# Fitting a minibinder to the helical face of a DinB-like protein

The surface covered here is a set of largely nonpolar helix faces, bordered by strands and loops, on a DinB-like domain-containing protein from Oomycota. The binder is an 88-residue minibinder with three helices. All structures and binding effects below come from computation, with nothing measured.

Target sequence, possibly one domain of the protein: MVAAKDQDGTVKTTPVIHYDKRARNTDIEHDRDSALYQIETIRRNIRAMTPEVLSSPVQGAFMLSAEGTEFAFESTLSREMAFAVHHCIHHNALVKVLLQQHFPDVSLPQQFGMAPSTLNFNMLETS

Starting binder: QYIDIDFLDNVSSFLKADDKKLMKEYNISEDSPVAKLIRNGPYPVIFMFRRILKALKDNGDDDFFDDMDSDEDFFDDLDDDDDDFFFD

The two are predicted to dock like this:
């Protein structure tokens, strides 16, 4: 529940991000063209996020127990986006390491799984 | 502009790879941990951002999601059963 009233009685609601909500089995997991479309939709919507939107309040909700009860955190969209970006970059880095162990002959892009801070440091060393 | 999302290009490249040919060439079973890694690799990234965008759309923050509202298929597989977030 994320509703609150402001000074004039207007109900304000805060978005709640349900991080552990499972998607139904869908065409995306079995259709790579649909997954590629989803990535482009995500890219477009993130690019549309202005600094004003990014500073707006949100809640993150996690399932911290096997009972399925959620625990909610007060946050901002920018903080949750930073978590999401770093989580996904670390996910890609793990995938890269595991793939390199099993497919040593397959070349992966060098930047795969690198955080923006690591890429910035590497560019400074290219002089 | 504000958030660097170029890492999504790596996920797109992974999805374009012919992983079935690769698994067949290396004699990898579909039930193996490596096959699961290949199949699952892209989707945690996609689902992470879909959960965030769905939360914003469901809250009625429509002004910055005009393009997202025209993509009704994007959210079709996130229909909720009330407070139940798991399959039975």
């Amino acid at each position: 529940m994320v509703a609150a009233k402001d000074q004039d009685g207007t109900v304000k609601t805060t978005p709640v991000i349900h991080y552990d909500k499972r998607a139904r089995n869908t065409d995306i997991e079995h259709d790579r063209d649909s997954a590629l479309y989803q990535i482009e939709t995500i890219r477009r919507n993130i690019r549309a996020m202005t600094p004003e939107v990014l500073s707006s309040p949100v809640q993150g909700a996690f399932m911290l127990s096997a009972e399925g009860t959620e625990f909610a955190f007060e946050s901002t969209l920018s903080r949750e986006m930073a978590f999401a970006v770093h989580h996904c970059i670390h996910h890609n880095a793990l995938v890269k390491v595991l793939l390199q162990q099993h497919f040593p002959d397959v070349s992966l892009p060098q930047q795969f799984g690198m955080a923006p801070s690591t890429l910035n440091f590497n560019m400074l060393e290219t002089s | 502009q504000y958030i660097d999302i170029d890492f999504l290009d790596n996920v797109s490249s992974f999805l374009k790879a012919d992983d079935k040919k690769l698994m067949k060439e290396y004699n990898i079973s579909e039930d193996s941990p490596v096959a699961k890694l290949i199949r699952n690799g892209p989707y945690p990234v996609i689902f992470m951002f879909r959960r965030i965008l769905k939360a914003l759309k469901d809250n009625g923050d429509d002004d910055f999601f005009d393009d997202m509202d025209s993509d009704e298929d994007f959210f079709d597989d996130l229909d909720d059963d009330d407070d139940d977030f798991f399959f039975d």

Each candidate is made from and compared with the parent sequence, meaning the best design so far. Mutations are always in the binder, and target residues are labelled as such.

## Helices 1 and 3

The first candidate changes Phe14 to Leu, Phe47 to Tyr and Asp77 to Ser. Phe14 rests on target Leu99, Phe47 on target Ala23, Ile28 and Glu29, and Asp77 on target Thr26. The modelled interface improves, and this becomes the parent sequence. Leu14 meets target Val95 and Phe112, Ser77 makes little contact, and Tyr47 hydrogen-bonds to target Glu29. A ring with a hydroxyl plausibly suits that partly polar patch, though no mutation is tested alone.

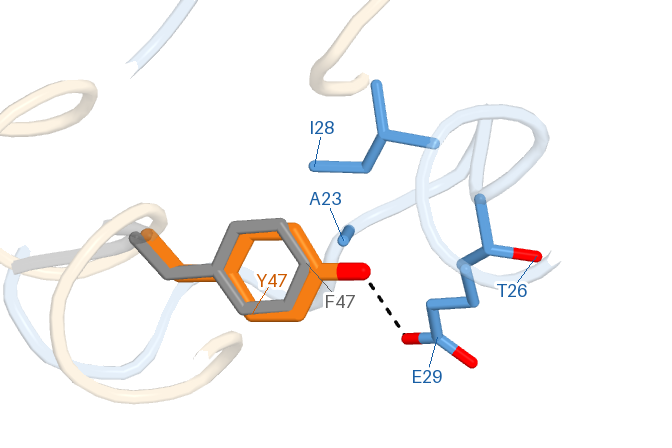
Phe47 (gray) to Tyr (orange), with target Ala23, Ile28 and Glu29 in blue. Throughout, dashed lines are the polar contacts of just the one model drawn; the discussion ignores those that don't recur across predictions.

Next come Asn10 to Asp, Leu37 to Glu and Gly41 to Lys. Asn10 touches target Phe112 and Gly113, Leu37 target Leu98, and the Gly41 backbone target His91. This candidate scores below the parent sequence. Those contacts persist and Lys41 reaches target Val95, so the cost may lie in placing charges against nonpolar side chains.

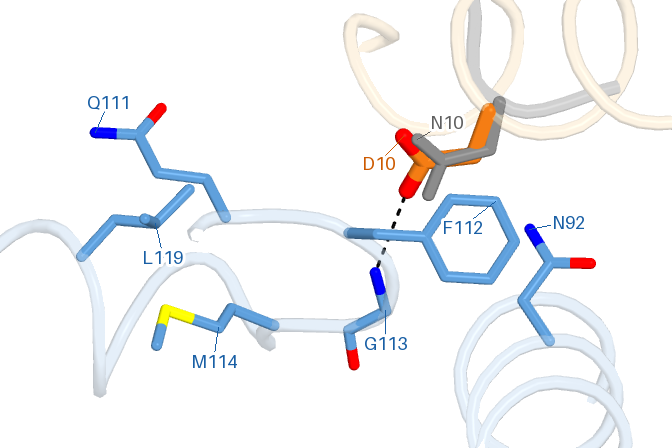
Asn10 to Asp, beside target Asn92, Phe112 and Gly113.

Phe7 to Leu alters a ring lying on target Val85, Cys88 and Ile89. It comes with Asn59 to Met, at a residue hydrogen-bonded to target Thr13, and Phe75 to Asp, beside target Ala23. Predicted affinity is about the same, so the parent sequence stays. Leu7 covers less surface and Met59 loses the hydrogen bonds, perhaps offset by a salt bridge from Asp75 to target Arg24.

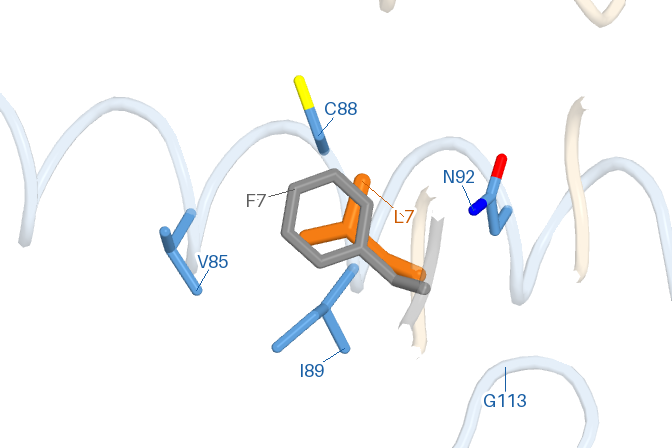
Phe7 to Leu, with target Val85, Cys88 and Ile89.

Phe49 to Glu, Leu56 to Met and Met68 to Trp follow. Phe49 sits among target Ile42, Ile46, Met81, Ala84, Val85 and Cys88, Leu56 touches target Pro15 and Leu77, and Met68 has no stable partner. The result is a far poorer predicted binder that cannot be placed reliably on the target. Burying a carboxylate in a hydrophobic pocket is the likeliest cause.

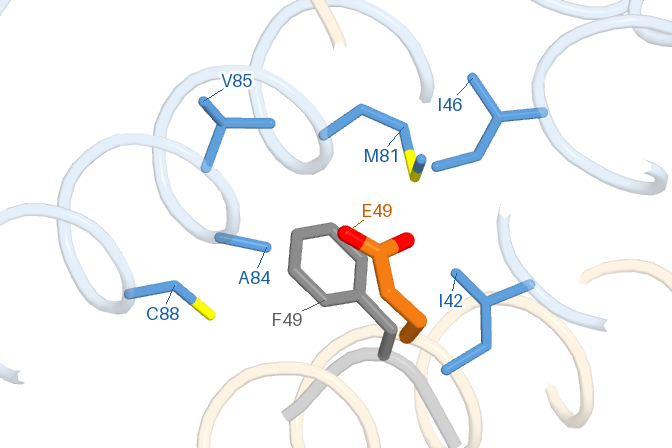
Phe49 to Glu, amid target Ile42, Met81, Val85 and Cys88.

Another candidate carries Ile3 to Phe, Arg51 to Lys and Met68 to Ile. Ile3 lies against target Ile46, Leu54 and Met81, while Arg51 bonds to the backbone of target Tyr19 and Lys21. It scores level with the parent sequence and is not kept. Phe3 retains most of the packing and Ile68 only grazes the target. Lys51 preserves the backbone bonds, suggesting that either cationic donor can serve.

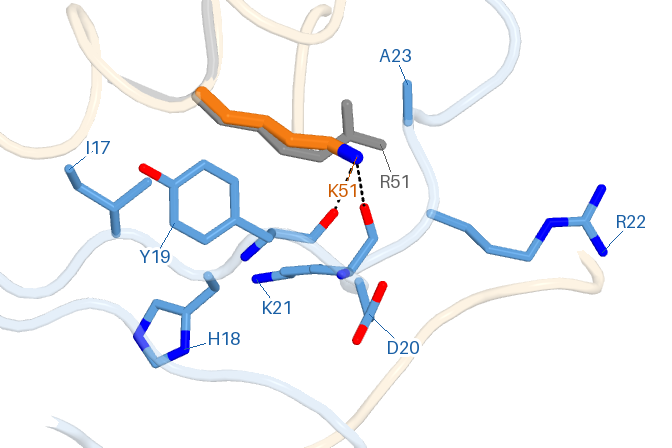
Arg51 to Lys, alongside target Tyr19 and Lys21.

Leu14 to Val and Leu15 to Gln are then combined with Asn59 to Val. Leu14 contacts target Val95 and Phe112, Leu15 target Ala35 and Leu36, and Asn59 target Thr13. Predicted affinity is much lower. Val14 and Gln15 keep those neighbours, while Val59 loses the hydrogen bonds. Since Met59 also lost them without a net penalty, suspicion falls on helix 1, where an amide now faces nonpolar residues and valine is a weaker helix former.

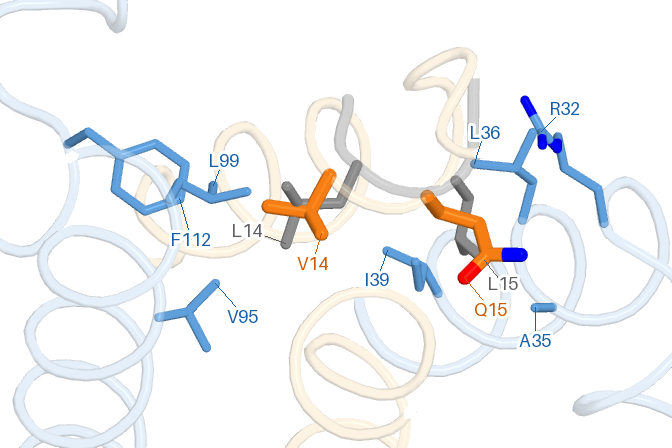
Leu15 to Gln and Leu14 to Val, near target Ala35, Leu36, Val95 and Phe112.

## Helix 3, the tail and the rim

Leu14 to Val also appears with Leu53 to Ser and Phe74 to Thr. Leu53 leans on target Ile42 and Asn45, and the Phe74 backbone pairs with target Arg24 and Asn25. The modelled interface deteriorates. The binder shifts, Val14 and Ser53 have no lasting contacts, and Thr74 merely brushes the target loop. The smaller side chains probably leave too little packing.

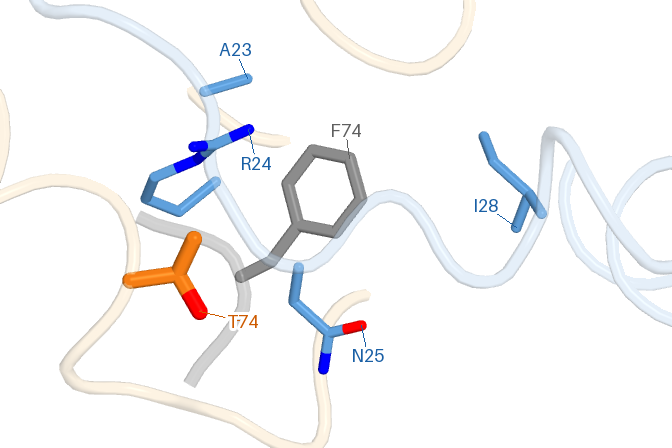
Phe74 to Thr, by target Arg24 and Asn25.

The next set is Phe49 to Tyr in the hydrophobic pocket, Ala55 to His against target Ile17, and Phe85 to Leu at an unengaged tail position. It underperforms badly in silico, and no dependable binding geometry emerges. The pocket may not accommodate a hydroxyl, or histidine may crowd the target strand.

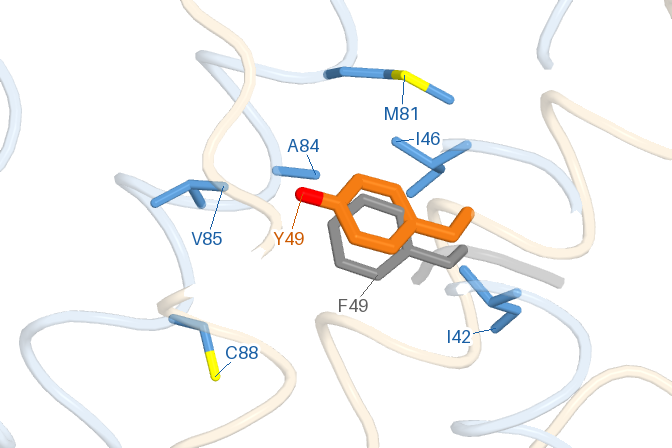
Phe49 to Tyr, among target Ile42, Met81, Ala84 and Cys88.

Tyr26 to Asn changes a helix 2 residue that touches target Phe103, Pro104 and Asp105. With it come Asp67 to Glu, near target Tyr37, and Phe75 to Leu, on target Ala23. Predicted binding is essentially unchanged, and the parent sequence stands. Asn26 keeps only target Phe103 and Leu75 makes little contact, but a hydrogen bond from Glu67 to target Tyr37 may compensate.

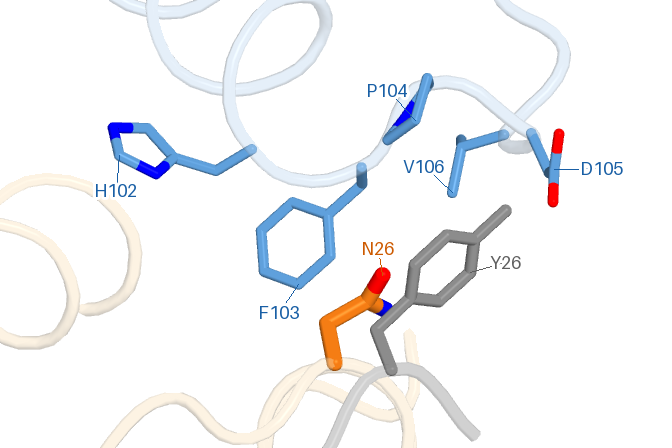
Tyr26 to Asn, facing target Phe103, Pro104 and Asp105.

Asp6 to Glu, Val11 to Asp and Ala55 to Val come next. Asp6 has no regular partner, Val11 touches target Ile39, and Ala55 target Ile17. This candidate scores far below the parent sequence. Asp11 trades its nonpolar contact for a hydrogen bond to target Asn92, probably poor repayment for removing a charge from water. Val55 adds target Pro15 while binder Leu56 loses it, so crowding may contribute.

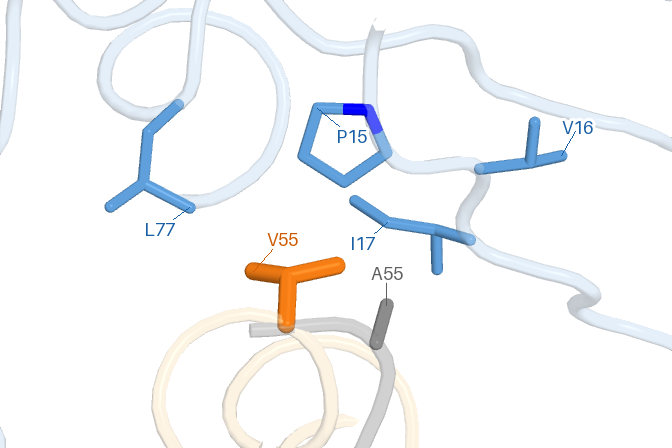
Ala55 to Val, next to target Pro15 and Ile17.

Within helix 3, Gly41 to Ser and Ile46 to Phe join Phe49 to Tyr. Gly41 bonds to target His91, and binder Ile46 contacts target Ile28, Ala35, Ile39 and Ile42, beside the pocket holding Phe49. Predicted affinity is far lower, with no trustworthy model of the complex. Both candidates with Tyr49 end this way, which points to the hydroxyl without isolating it.

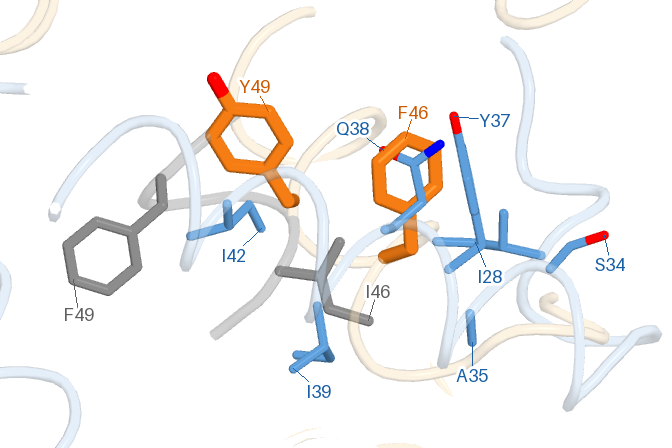
Phe49 to Tyr and Ile46 to Phe, overlaid on the parent pose near target Ala35, Ile39 and Ile42.

Ile5 to Leu, Gly41 to Ala and Met48 to Leu are tried together. Ile5 lies on target Arg43, Ile46 and Arg47, Gly41 by target His91, and Met48 on target Tyr19, Ala84, His87 and Cys88. This is a better predicted binder, and all three mutations enter the parent sequence. Leu5 keeps its partners, Leu48 keeps all but target Cys88, and Ala41 adds target Val95. Its methyl may fill a small gap and steady the helix, though the credit cannot be divided.

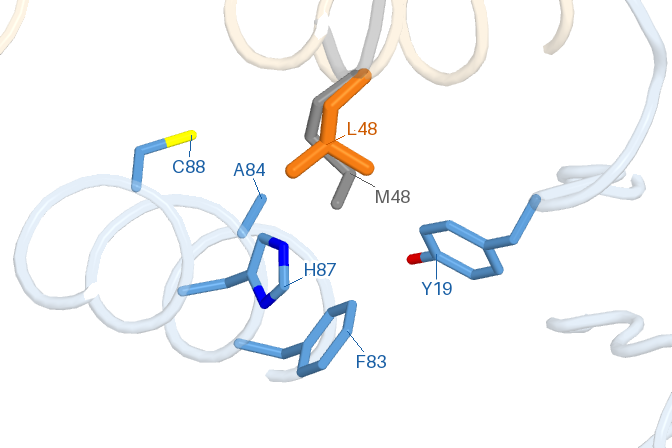
Met48 to Leu, with target Tyr19, Ala84 and His87.

## Around the target's loops and strands

Lys16 to Asp, Tyr43 to Met and Phe75 to His form the next candidate. Lys16 rests on target Leu36, Tyr43 covers target Ile28 and Glu29 and bonds to the former's backbone, and Phe75 skims target Arg24. It underperforms in silico. Met43 still packs but has no hydroxyl to donate, and Asp16 nearly loses contact. These losses seem to outweigh a new backbone bond from His75 to target Arg22.

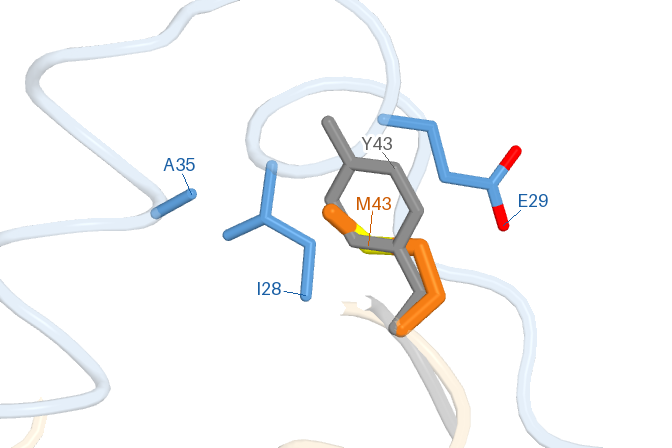
Tyr43 to Met, against target Ile28 and Glu29.

Tyr26 to Val, at the target's Phe103 to Asp105 loop, accompanies Asp71 to Phe and Phe75 to Gln, two tail positions with little contact. Predicted affinity is lower. Val26 hardly reaches target Phe103, and binder Leu22, Met23 and Ile28 lose it too. Asn26 kept that contact earlier, so the branched valine may be unsettling helix 2.

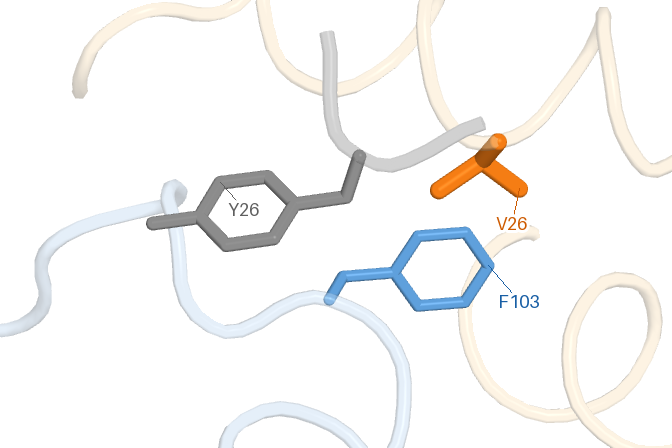
Tyr26 to Val near target Phe103, with the old binder overlaid on the new pose.

Then come Ser12 to Met, Ala17 to Asp and Ile52 to Val. Ser12 only grazes the target, the Ala17 backbone bonds to target Arg32, and Ile52 bridges target Ile17 and Met81. The modelled interface deteriorates. Met12 gains target Leu36, Ile39 and Glu40, but Asp17 loses the bond and Val52 falls short of target Met81, apparently a poor exchange.

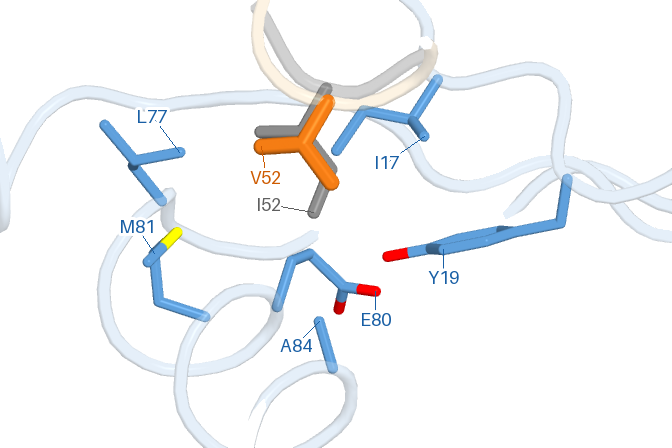
Ile52 to Val, between target Ile17 and Met81.

## The binder's N-terminal segment and helix faces

Leu8 to Gln, Leu14 to Glu and Tyr47 to Ser are combined next. Leu8 touches target Ile39, Ile42 and Arg43, Leu14 target Val95 and Phe112, and Tyr47 target Ala23, Ile28 and Glu29. The candidate scores far below the parent sequence, and its placement is too uncertain to read contacts. Stripping nonpolar surface from three patches at once is a likely explanation.

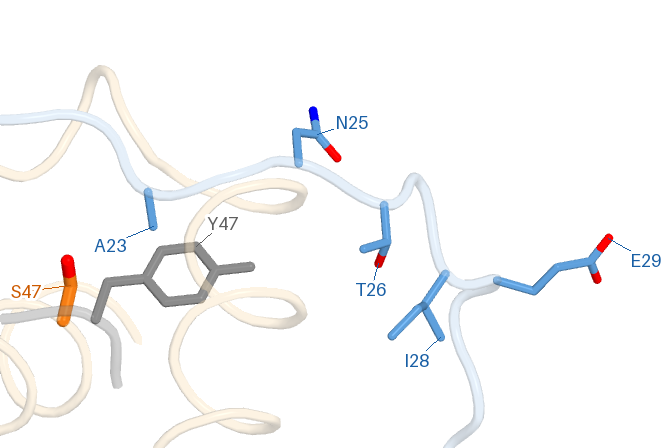
Tyr47 to Ser, with target Ala23, Ile28 and Glu29.

Leu5 to Tyr, on target Arg43, Ile46 and Arg47, comes with Asp58 to Phe and Leu78 to Ala, both at marginal contacts. Predicted affinity holds steady, and the mutations are not carried forward. Tyr5 retains target Arg43 and Ile46, while the other two have no consistent partners. The loop around position 5 seems to have room for different bulky residues.

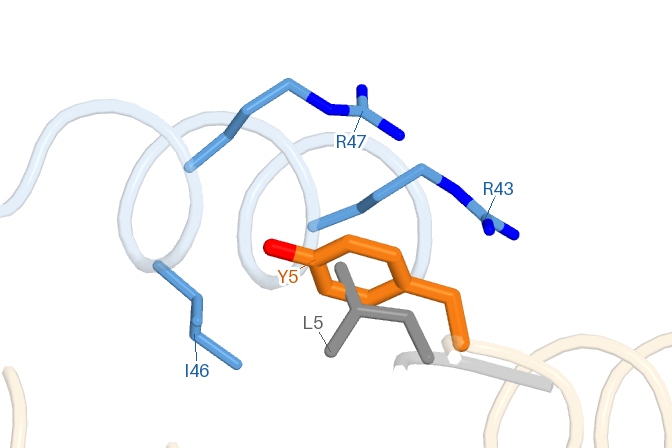
Leu5 to Tyr, beside target Arg43, Ile46 and Arg47.

Another combination is Phe7 to Ile, Ile46 to Phe and Arg51 to Pro. Phe7 contacts target Val85, Cys88 and Asn92, binder Ile46 the patch around target Ile39, and Arg51 the backbone of target Tyr19 and Lys21. It is a poorer predicted binder. Ile7 and Phe46 still pack, but the hydrogen bonds from positions 7 and 51 disappear. Proline cannot donate such bonds and may also distort helix 3.

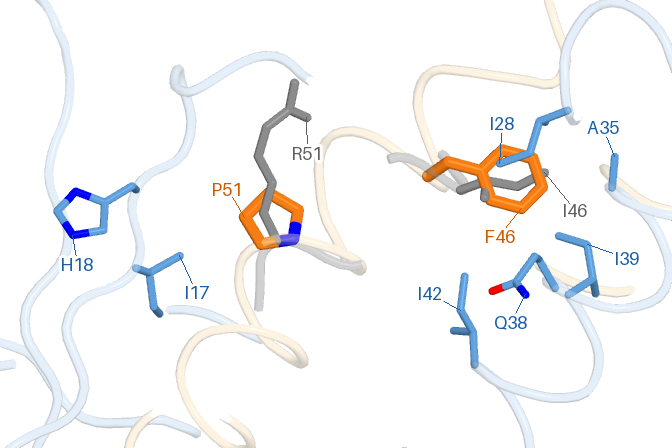
Ile46 to Phe and Arg51 to Pro, with target Ile17, Ile28, Ile39 and Ile42.

Asn10 to Glu, Asp19 to Ile and Leu56 to Met affect separate edges. Asn10 meets target Phe112 and Gly113, Asp19 forms a salt bridge with target Arg32, and Leu56 touches target Pro15 and Leu77. The candidate roughly ties with the parent sequence in silico and is not adopted. Glu10 adds a hydrogen bond to target Asn92 and Met56 reaches target Val58, possibly balancing the lost salt bridge.

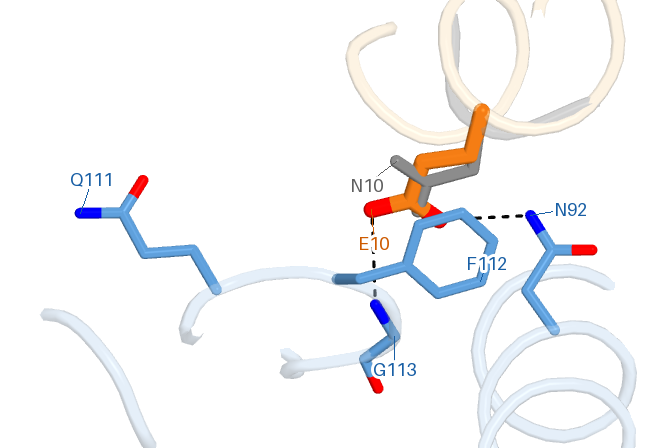
Asn10 to Glu, near target Asn92, Phe112 and Gly113.

## The whole interface

The best design carries Ile5 to Leu, Phe14 to Leu, Gly41 to Ala, Phe47 to Tyr, Met48 to Leu and Asp77 to Ser. It is a far better predicted binder than the start, with a confidently modelled interface.

Final binder: QYIDLDFLDNVSSLLKADDKKLMKEYNISEDSPVAKLIRNAPYPVIYLFRRILKALKDNGDDDFFDDMDSDEDFFDSLDDDDDDFFFD

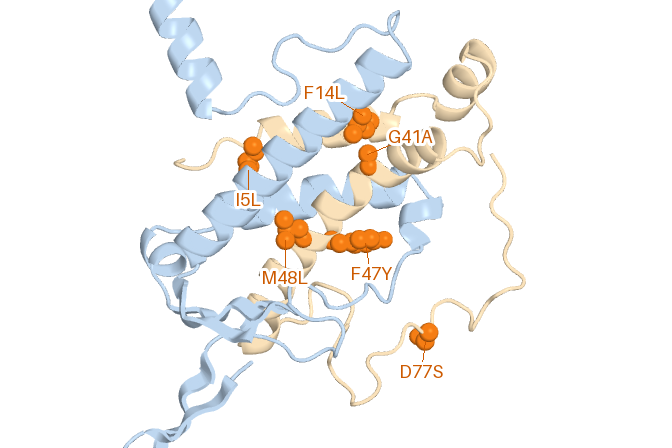
The final complex, with the target pale blue, the binder pale orange and the mutated side chains as orange spheres.

The predictions favor a hydrophobic centre, with binder Phe49 in the pocket around target Ile42, Met81 and Val85, flanked by binder Ile46, Leu48, Ile52 and Leu53. On helix 1 they favor nonpolar side chains at positions 7, 8, 11, 14 and 15, and on helix 3 alanine suits positions 41 and 55. Around the rim, the preferred binder residues both pack and donate hydrogen bonds: tyrosines at 26, 43 and 47, and Arg or Lys at 51. Positions 3 and 5 and much of the tail appear more permissive.

Because the mutations came in groups, these assignments remain inferences. The computed trends argue against a charge or hydroxyl at binder position 49, polar residues on the packing face of helix 1, shorter side chains at 14, 52 and 53, and proline at 51.